Student: The target is the SipL SPOCS domain-containing protein from a viral metagenome: MNKTRKDKKDDLPVIYEPYMKSVLTTKVLLSITEVGKNIKQNLEKVIVSKTEDRCIVEGYIKPESVNILTYSAGKVHNGHIEFHITYECMVCHPVDGMLIECYCKTITKAGIHAEVVDKNKNIPIIVFIARDHHINNHMFDKVVDNSKLVVRVIGVRFELYDPNICVIGTLKNIVL

The starting minibinder is: EEEEEFLLEFLEKNGPEEFKIFARIIYFFFTDRRIRDLFFSKKGNSFLFELFLYFRENGWFNFRRR

This is the structural model for those sequences.
């Protein structure tokens, strides 16, 4: 048992999985020269450029996960053609109270900067663990570069087009 | 002064891209009332809060305008 809080065998902590499949909609404008045989590819390229590897309102969008499901007939709009698109993608959006696994990247006087890394080496979440919350905490003092950590989320922030979700958390365990 | 020393050391050790991440974290930490209130329940000398004030007064949060 390598969990920080273990009372019963059936009461193991649940580690947050970073991604959930989602279905989203958006509007895309193409120039007349972009409308033609490759319209789906051109629409997908626009959506990817706005969403993948960055944050949108829904959260961080995993690279190479956008897939168009349907698109509307085009509508002329001031020299452009407007399309309404339904697409699927993988979205990362942690919430307060969840447990996440991350890796220590930088240790400073202010605290620990850690990262959640997915199977494809993308970094959907950056994590900060404040030293001020861990005064006289021997476990905190044992963290070294590349330590694998379990952190409880106490705050989540991101804005449109940020490269990652920003999490503030408290250290719960060092995974050996 | 202590804050400036921290900043210069941070930049030398970790570079400007890591600093941008750190500054974003500090900004979010102290501009969200709920998160800030959790932190301030631990009264006393807070270097992290002094860094926030220093970054604010010296324009180090302007990265959000890009």
């Amino acid at each position: 048992m390598n969990k920080t809080r273990k009372d019963k065998k059936d009461d193991l902590p649940v580690i947050y999985e970073p991604y959930m499949k989602s279905v989203l909609t958006t509007k895309v404008l193409l120039s007349i020269t972009e409308v033609g045989k490759n319209i789906k590819q051109n629409l997908e390229k626009v959506i990817v450029s706005k969403t993948e590897d960055r944050c949108i309102v829904e959260g961080y969008i995993k690279p190479e996960s956008v897939n168009i499901l349907t698109y509307s007939a085009g509508k002329v709009h001031n020299g452009h053609i407007e399309f309404h698109i339904t697409y699927e993608c993988m979205v990362c959006h942690p919430v307060d109270g969840m447990l996440i696994e991350c890796y220590c990247k930088t240790i400073t006087k202010a605290g620990i900067h850690a990262e959640v890394v997915d199977k494809n080496k993308n970094i959907p979440i950056i994590v900060f663990i404040a030293r001020d919350h861990h005064i006289n905490n021997h476990m905190f003092d044992k963290v070294v570069d590349n330590s694998k950590l379990v952190v409880r989320v106490i705050g989540v922030r991101f804005e449109l087009y940020d490269p990652n979700i920003c999490v503030i958390g408290t250290l719960k365990n060092i995974v050996l | 002064e202590e804050e400036e020393e921290f900043l210069l050391e941070f930049l030398e050790k970790n570079g400007p891209e890591e600093f941008k991440i750190f500054a974003r974290i500090i900004y979010f930490f102290f501009t969200d009332r709920r998160i800030r209130d959790l932190f301030f329940s631990k009264k006393g000398n807070s270097f992290l809060f002094e860094l926030f004030l220093y970054f604010r007064e010296n324009g180090w949060f302007n990265f959000r305008r890009r």

Tutor: All structures and outcomes here are computed, not measured, and real binding may differ.

Student: What are the binder swaps Glu2Phe, Ile25Phe and Phe39Tyr likely to do to binding?

Tutor: Likely enhance it, so this becomes the parent sequence. In the binder's second helix, Ile25 touches the target's Phe128, whereas Phe25 also reaches Ile126, Val127, Cys166 and Ile168, plausibly filling that hydrophobic patch better. Tyr39 keeps the target's His133 and adds Ile168, while position 2 makes no lasting contact. No single swap can take the credit.

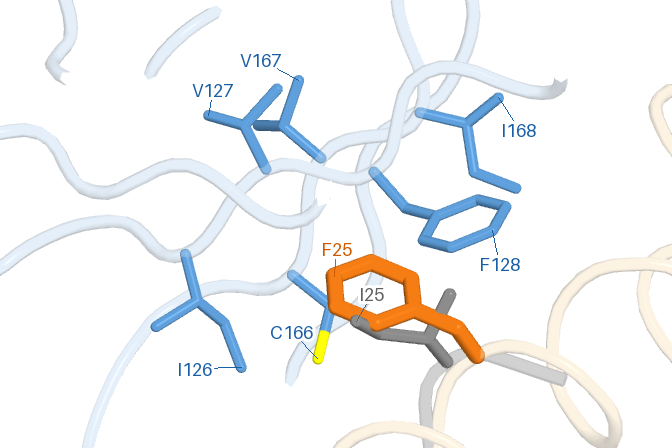
Ile25Phe by target Ile126, Phe128 and Cys166, with the old side chain gray, the new orange and target residues blue. In every panel, a dashed line is a polar contact in that particular model; the text follows the consensus of the predictions, so the two can differ.

Student: Is the variant with Phe10Tyr, Phe28Ile and Leu48Arg worse at binding than the parent sequence?

Tutor: Yes, it is predicted to be far worse, with no reliable placement on the target. The parent's Phe10 meets target Thr108, and Phe28 covers Gly155 through Arg157, Cys166 and Ile168. Isoleucine may cover less, while Arg48 brings charge near the target's Phe128.

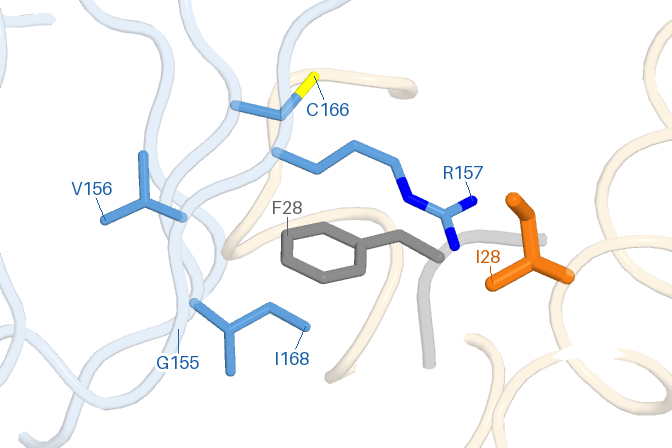
Phe28Ile, overlaid on the parent's pose, by target Arg157, Cys166 and Ile168.

Student: Would you expect Phe6Glu, Ser46Leu and Phe47Leu to loosen the binder's hold?

Tutor: No, the predicted hold is about the same, and the parent stays. Glu6 gives up target Thr108 but forms a salt bridge with Lys109. Leu47 trades target Ala110 for a backbone hydrogen bond to Asp132, which position 46 only grazes either way. Gains may offset losses.

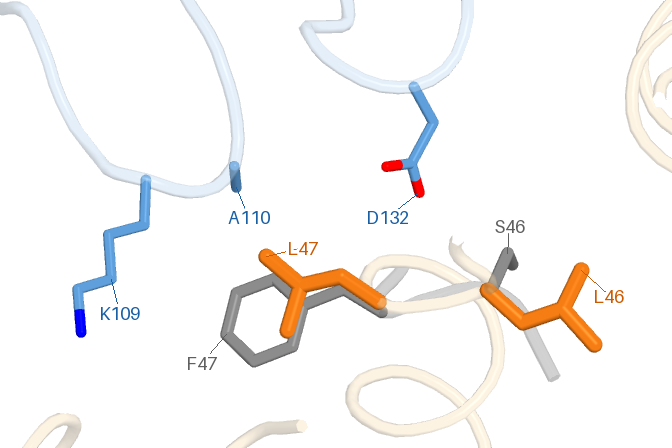
Phe47Leu and Ser46Leu by target Lys109, Ala110 and Asp132.

Student: Do Phe22Trp, Arg24Tyr and Phe28Leu weaken or strengthen the association?

Tutor: They weaken it greatly in the prediction, leaving no trustworthy complex. Tyrosine cannot reproduce Arg24's salt bridge to target Asp162, tryptophan may crowd Phe22's place against target Ala110 and Phe128, and position 28 loses its ring.

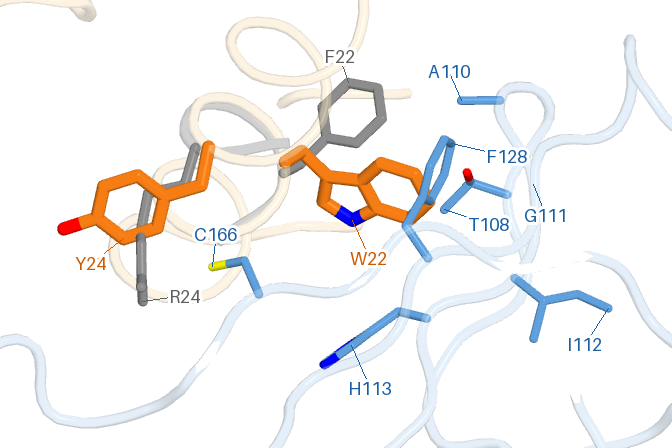
Phe22Trp and Arg24Tyr, with target Ala110, His113 and Phe128.

Student: Do Phe25Arg and Ile35Leu reduce binding?

Tutor: Yes, predicted binding falls sharply, and the binder's position becomes uncertain. Leucine is a mild change beside the target's Ile154 and Ile168. I suspect Arg25 more, since it puts a charge on the hydrophobic patch.

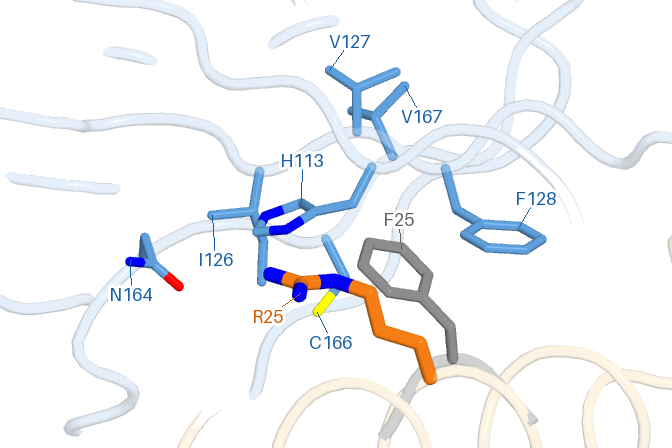
Phe25Arg, overlaid on the parent's pose, by target Ile126, Phe128 and Cys166.

Student: What are Phe25Trp, Leu48Val and Arg66Gln likely to do?

Tutor: Likely diminish binding greatly, with no dependable arrangement emerging. In the parent, Leu48 only brushes the target and Arg66 has no stable contact, so tryptophan may be too bulky for Phe25's site.

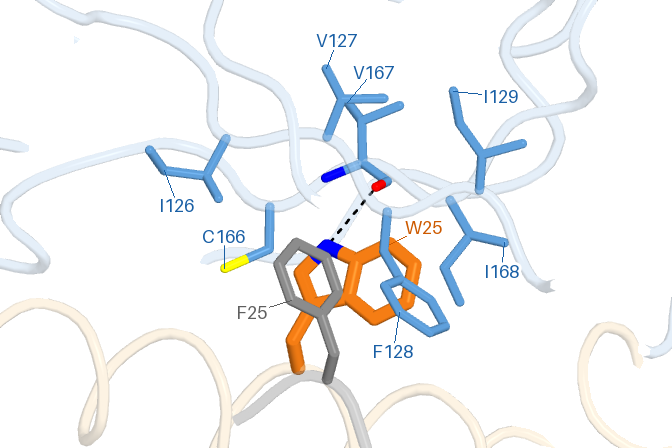
Phe25Trp by target Ile126, Phe128 and Ile168.

Student: Is the variant with Tyr27Asp, Phe29Glu and Arg34Lys a worse binder?

Tutor: Yes, far worse by prediction, with no convincing fit. Tyr27 only skims target Arg157, but Phe29 lies against Phe128, Ala130 and Ile168, poor company for a carboxylate. Lysine may also miss Arg34's links to target Asp96 and the Ile154 backbone.

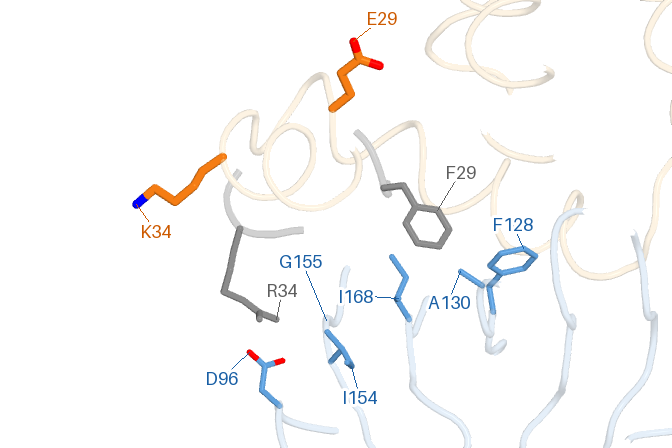
Phe29Glu and Arg34Lys, overlaid on the parent's pose, with target Asp96, Phe128 and Ile154.

Student: Would you expect Phe28Leu and Tyr39Arg to loosen the hold?

Tutor: Yes, the modelled hold loosens. Leu28 keeps target Arg157, Cys166 and Ile168 but loses Gly155 and Val156, suggesting that a flat ring covers this strand better. Arg39 also drops tyrosine's contacts with target His133 and Ile168.

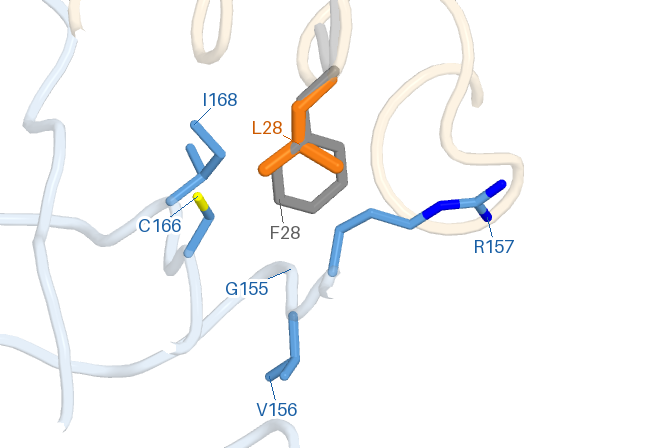
Phe28Leu by target Gly155, Val156 and Arg157.

Student: Do Phe10Ile, Asn14Tyr and Ile35Leu weaken or strengthen the association?

Tutor: They are predicted to strengthen it, giving a new parent sequence. In the first helix, Ile10 eases away from target Thr108, while Tyr14 rests on Thr106, which asparagine hardly reached. That added surface may help. Leu35 keeps target Ile154 and Ile168, pointing to Arg25 as the trouble in round five.

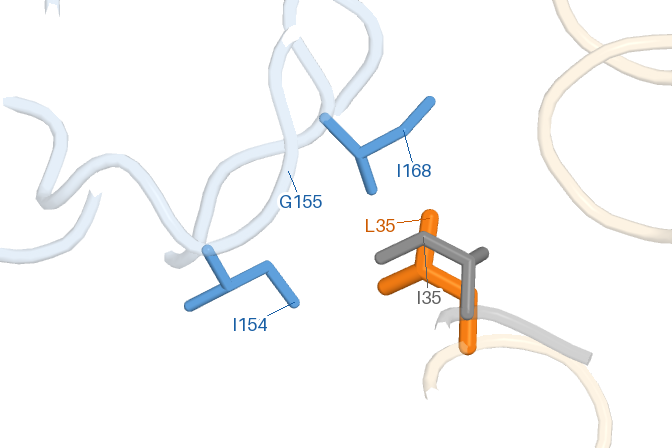
Ile35Leu by target Ile154, Gly155 and Ile168.

Student: Do Phe6Ile, Tyr39His and Lys43Trp reduce binding?

Tutor: Yes, the predictions say so. Ile6 keeps target Lys109 but loses Thr108 and Ala110. Tyr39 hydrogen-bonds to target Asp132 in this parent, and histidine switches to His133. Trp43 newly reaches both, but apparently cannot compensate, and Arg24 loses its bonds to target Asn164.

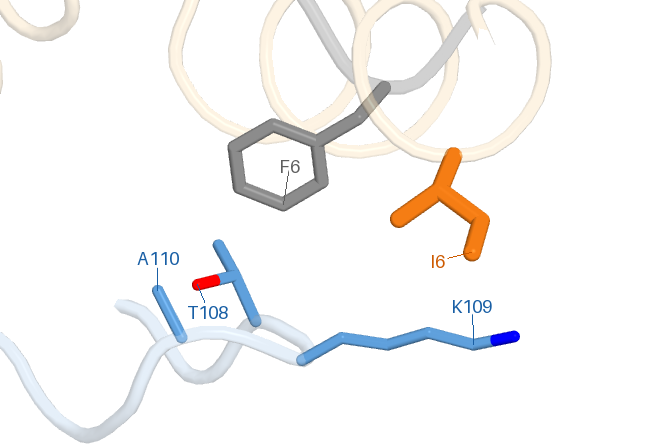
Phe6Ile by target Thr108, Lys109 and Ala110.

Student: What are Phe25Ser and Leu35Asn likely to do?

Tutor: Likely diminish binding severely, with no credible complex. Both put smaller polar groups where hydrophobic ones were, probably uncovering the target around Phe128 and Ile154.

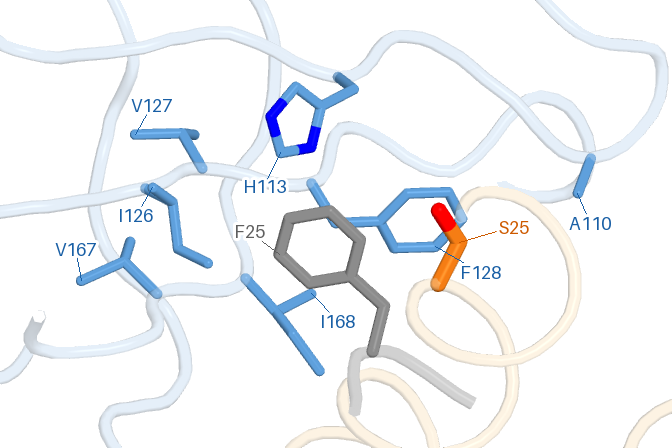
Phe25Ser by target Ile126, Val127 and Phe128.

Student: Is the variant with Phe28Ser, Phe29Arg and Arg65Glu a worse binder?

Tutor: Yes, it is computed to be far worse and cannot be placed reliably. Arg65 has no lasting target contact, so the likelier cause is replacing neighboring rings over target Ile168 with polar and charged groups.

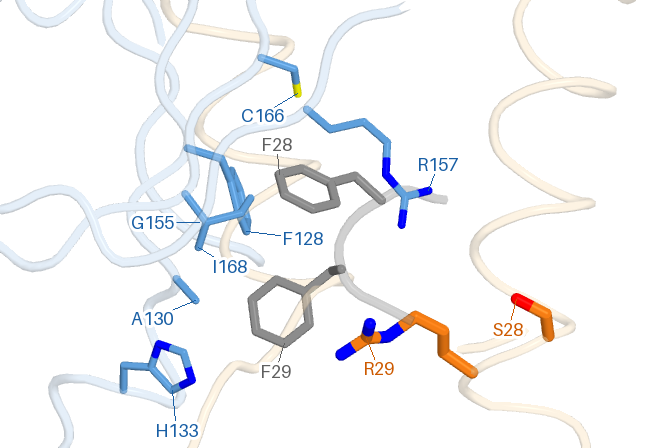
Phe28Ser and Phe29Arg, overlaid on the parent's pose, by target Phe128, Arg157 and Ile168.

Student: Would you expect Phe29Met and Glu50Asp to loosen the hold?

Tutor: No, the predicted hold tightens, and both swaps enter the parent sequence. Met29 keeps target Phe128, Ala130 and Ile168 but leaves His133, while position 50 stays off the interface. Flexible, nonpolar methionine may fit more comfortably, though the contacts don't explain the gain.

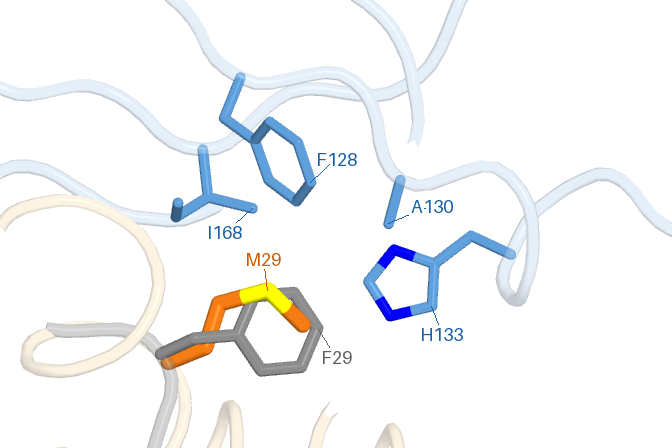
Phe29Met by target Phe128, Ala130, His133 and Ile168.

Student: Do Pro16Glu, Phe47His and Phe55Leu weaken or strengthen the association?

Tutor: Neither, by prediction, so the parent stays. Positions 16 and 55 remain off the interface. His47 exchanges packing against target Lys109 and Ala110 for a backbone hydrogen bond to Asp132. The binder's Phe2 and Glu5 pick up Lys109, perhaps compensating.

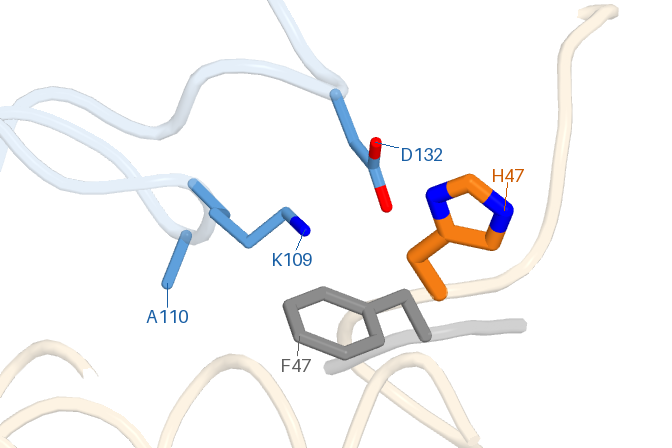
Phe47His by target Lys109, Ala110 and Asp132.

Student: Do Tyr14His, Phe28Trp and Leu38Lys reduce binding?

Tutor: Yes, heavily in the prediction. His14 still meets target Thr106, and Lys38 loses only glancing contacts. Trp28 even adds target Val167, but Arg24 lets go of target Asn164 and Phe25 of His113. The larger ring may displace the helix, so extra contact need not help.

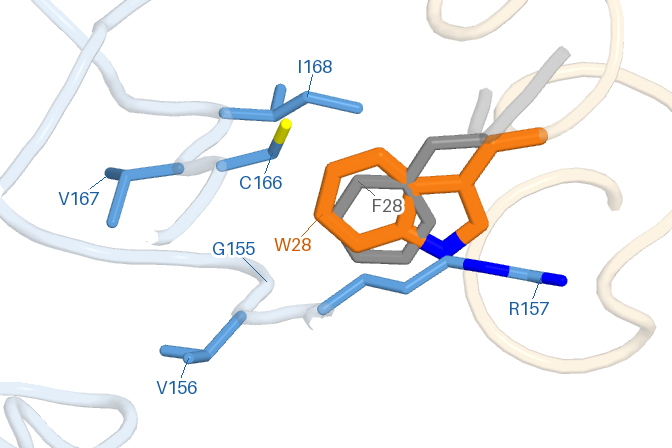
Phe28Trp by target Arg157, Val167 and Ile168.

Student: What are Leu7Val and Phe47His likely to do?

Tutor: Likely nothing much, and neither is kept. Position 7 has no lasting target contact. His47 again trades packing for a backbone bond to target Asp132 while Glu5 pairs with target Lys109, suggesting an adaptable edge.

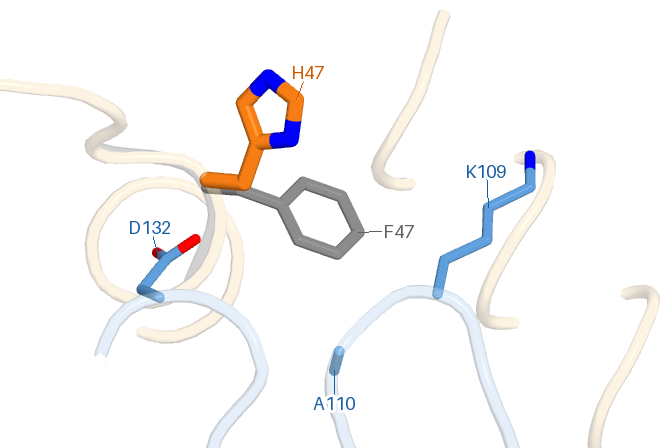
Phe47His alongside target Lys109, Ala110 and Asp132.

Student: Is the variant with Ile21Val, Leu38Gly and Tyr39Glu a worse binder?

Tutor: Yes, it is predicted to be far worse. The shorter Val21 keeps target His113 but loses Ile126. Glu39 loses tyrosine's hydrogen bond to target Asp132 and may repel that residue. Gly38 gives up light contacts and could destabilize the third helix.

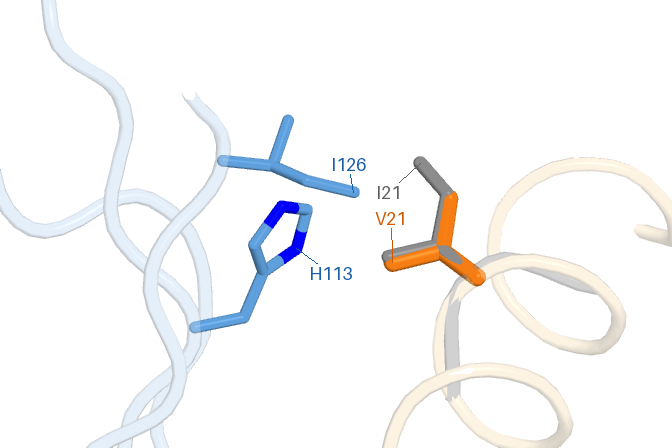
Ile21Val by target His113 and Ile126.

Student: Which design comes out best?

Tutor: The one from round thirteen, which also carries the swaps from rounds one and nine. It is predicted to bind far better than the start, with a confidently modelled interface.

Its sequence is: EFEEEFLLEILEKYGPEEFKIFARFIYFMFTDRRLRDLYFSKKGNSFLFDLFLYFRENGWFNFRRR

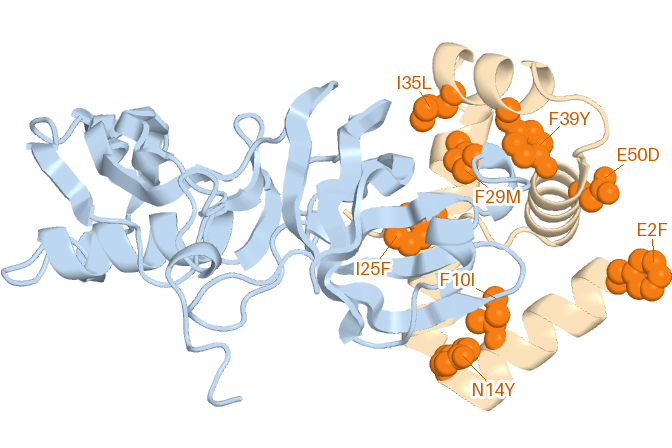
The final complex, with the target pale blue, the binder pale orange and side chains that differ from the start as orange spheres.

Student: What does this target want from a binder?

Tutor: The predictions favor well-fitted hydrophobic side chains across the target's Ile126, Phe128, Cys166 and Ile168, although swaps came in groups, so individual roles are inferred. On the binder, that means phenylalanine at 25 and 28, methionine or phenylalanine at 29, and leucine or isoleucine at 35, flanked by Ile21 and Phe22.

Around that core, they favor keeping Arg24 and Arg34 opposite the target's Asp162 and Asp96, Tyr39 by its Asp132, and Tyr14 and Glu18 by its Thr106. Binder position 47 tolerates leucine or histidine. The predictions argue against charged or small polar residues in the core, against tryptophan at 25 or 28, and against aliphatic replacements for Phe28 or charged ones for Tyr39.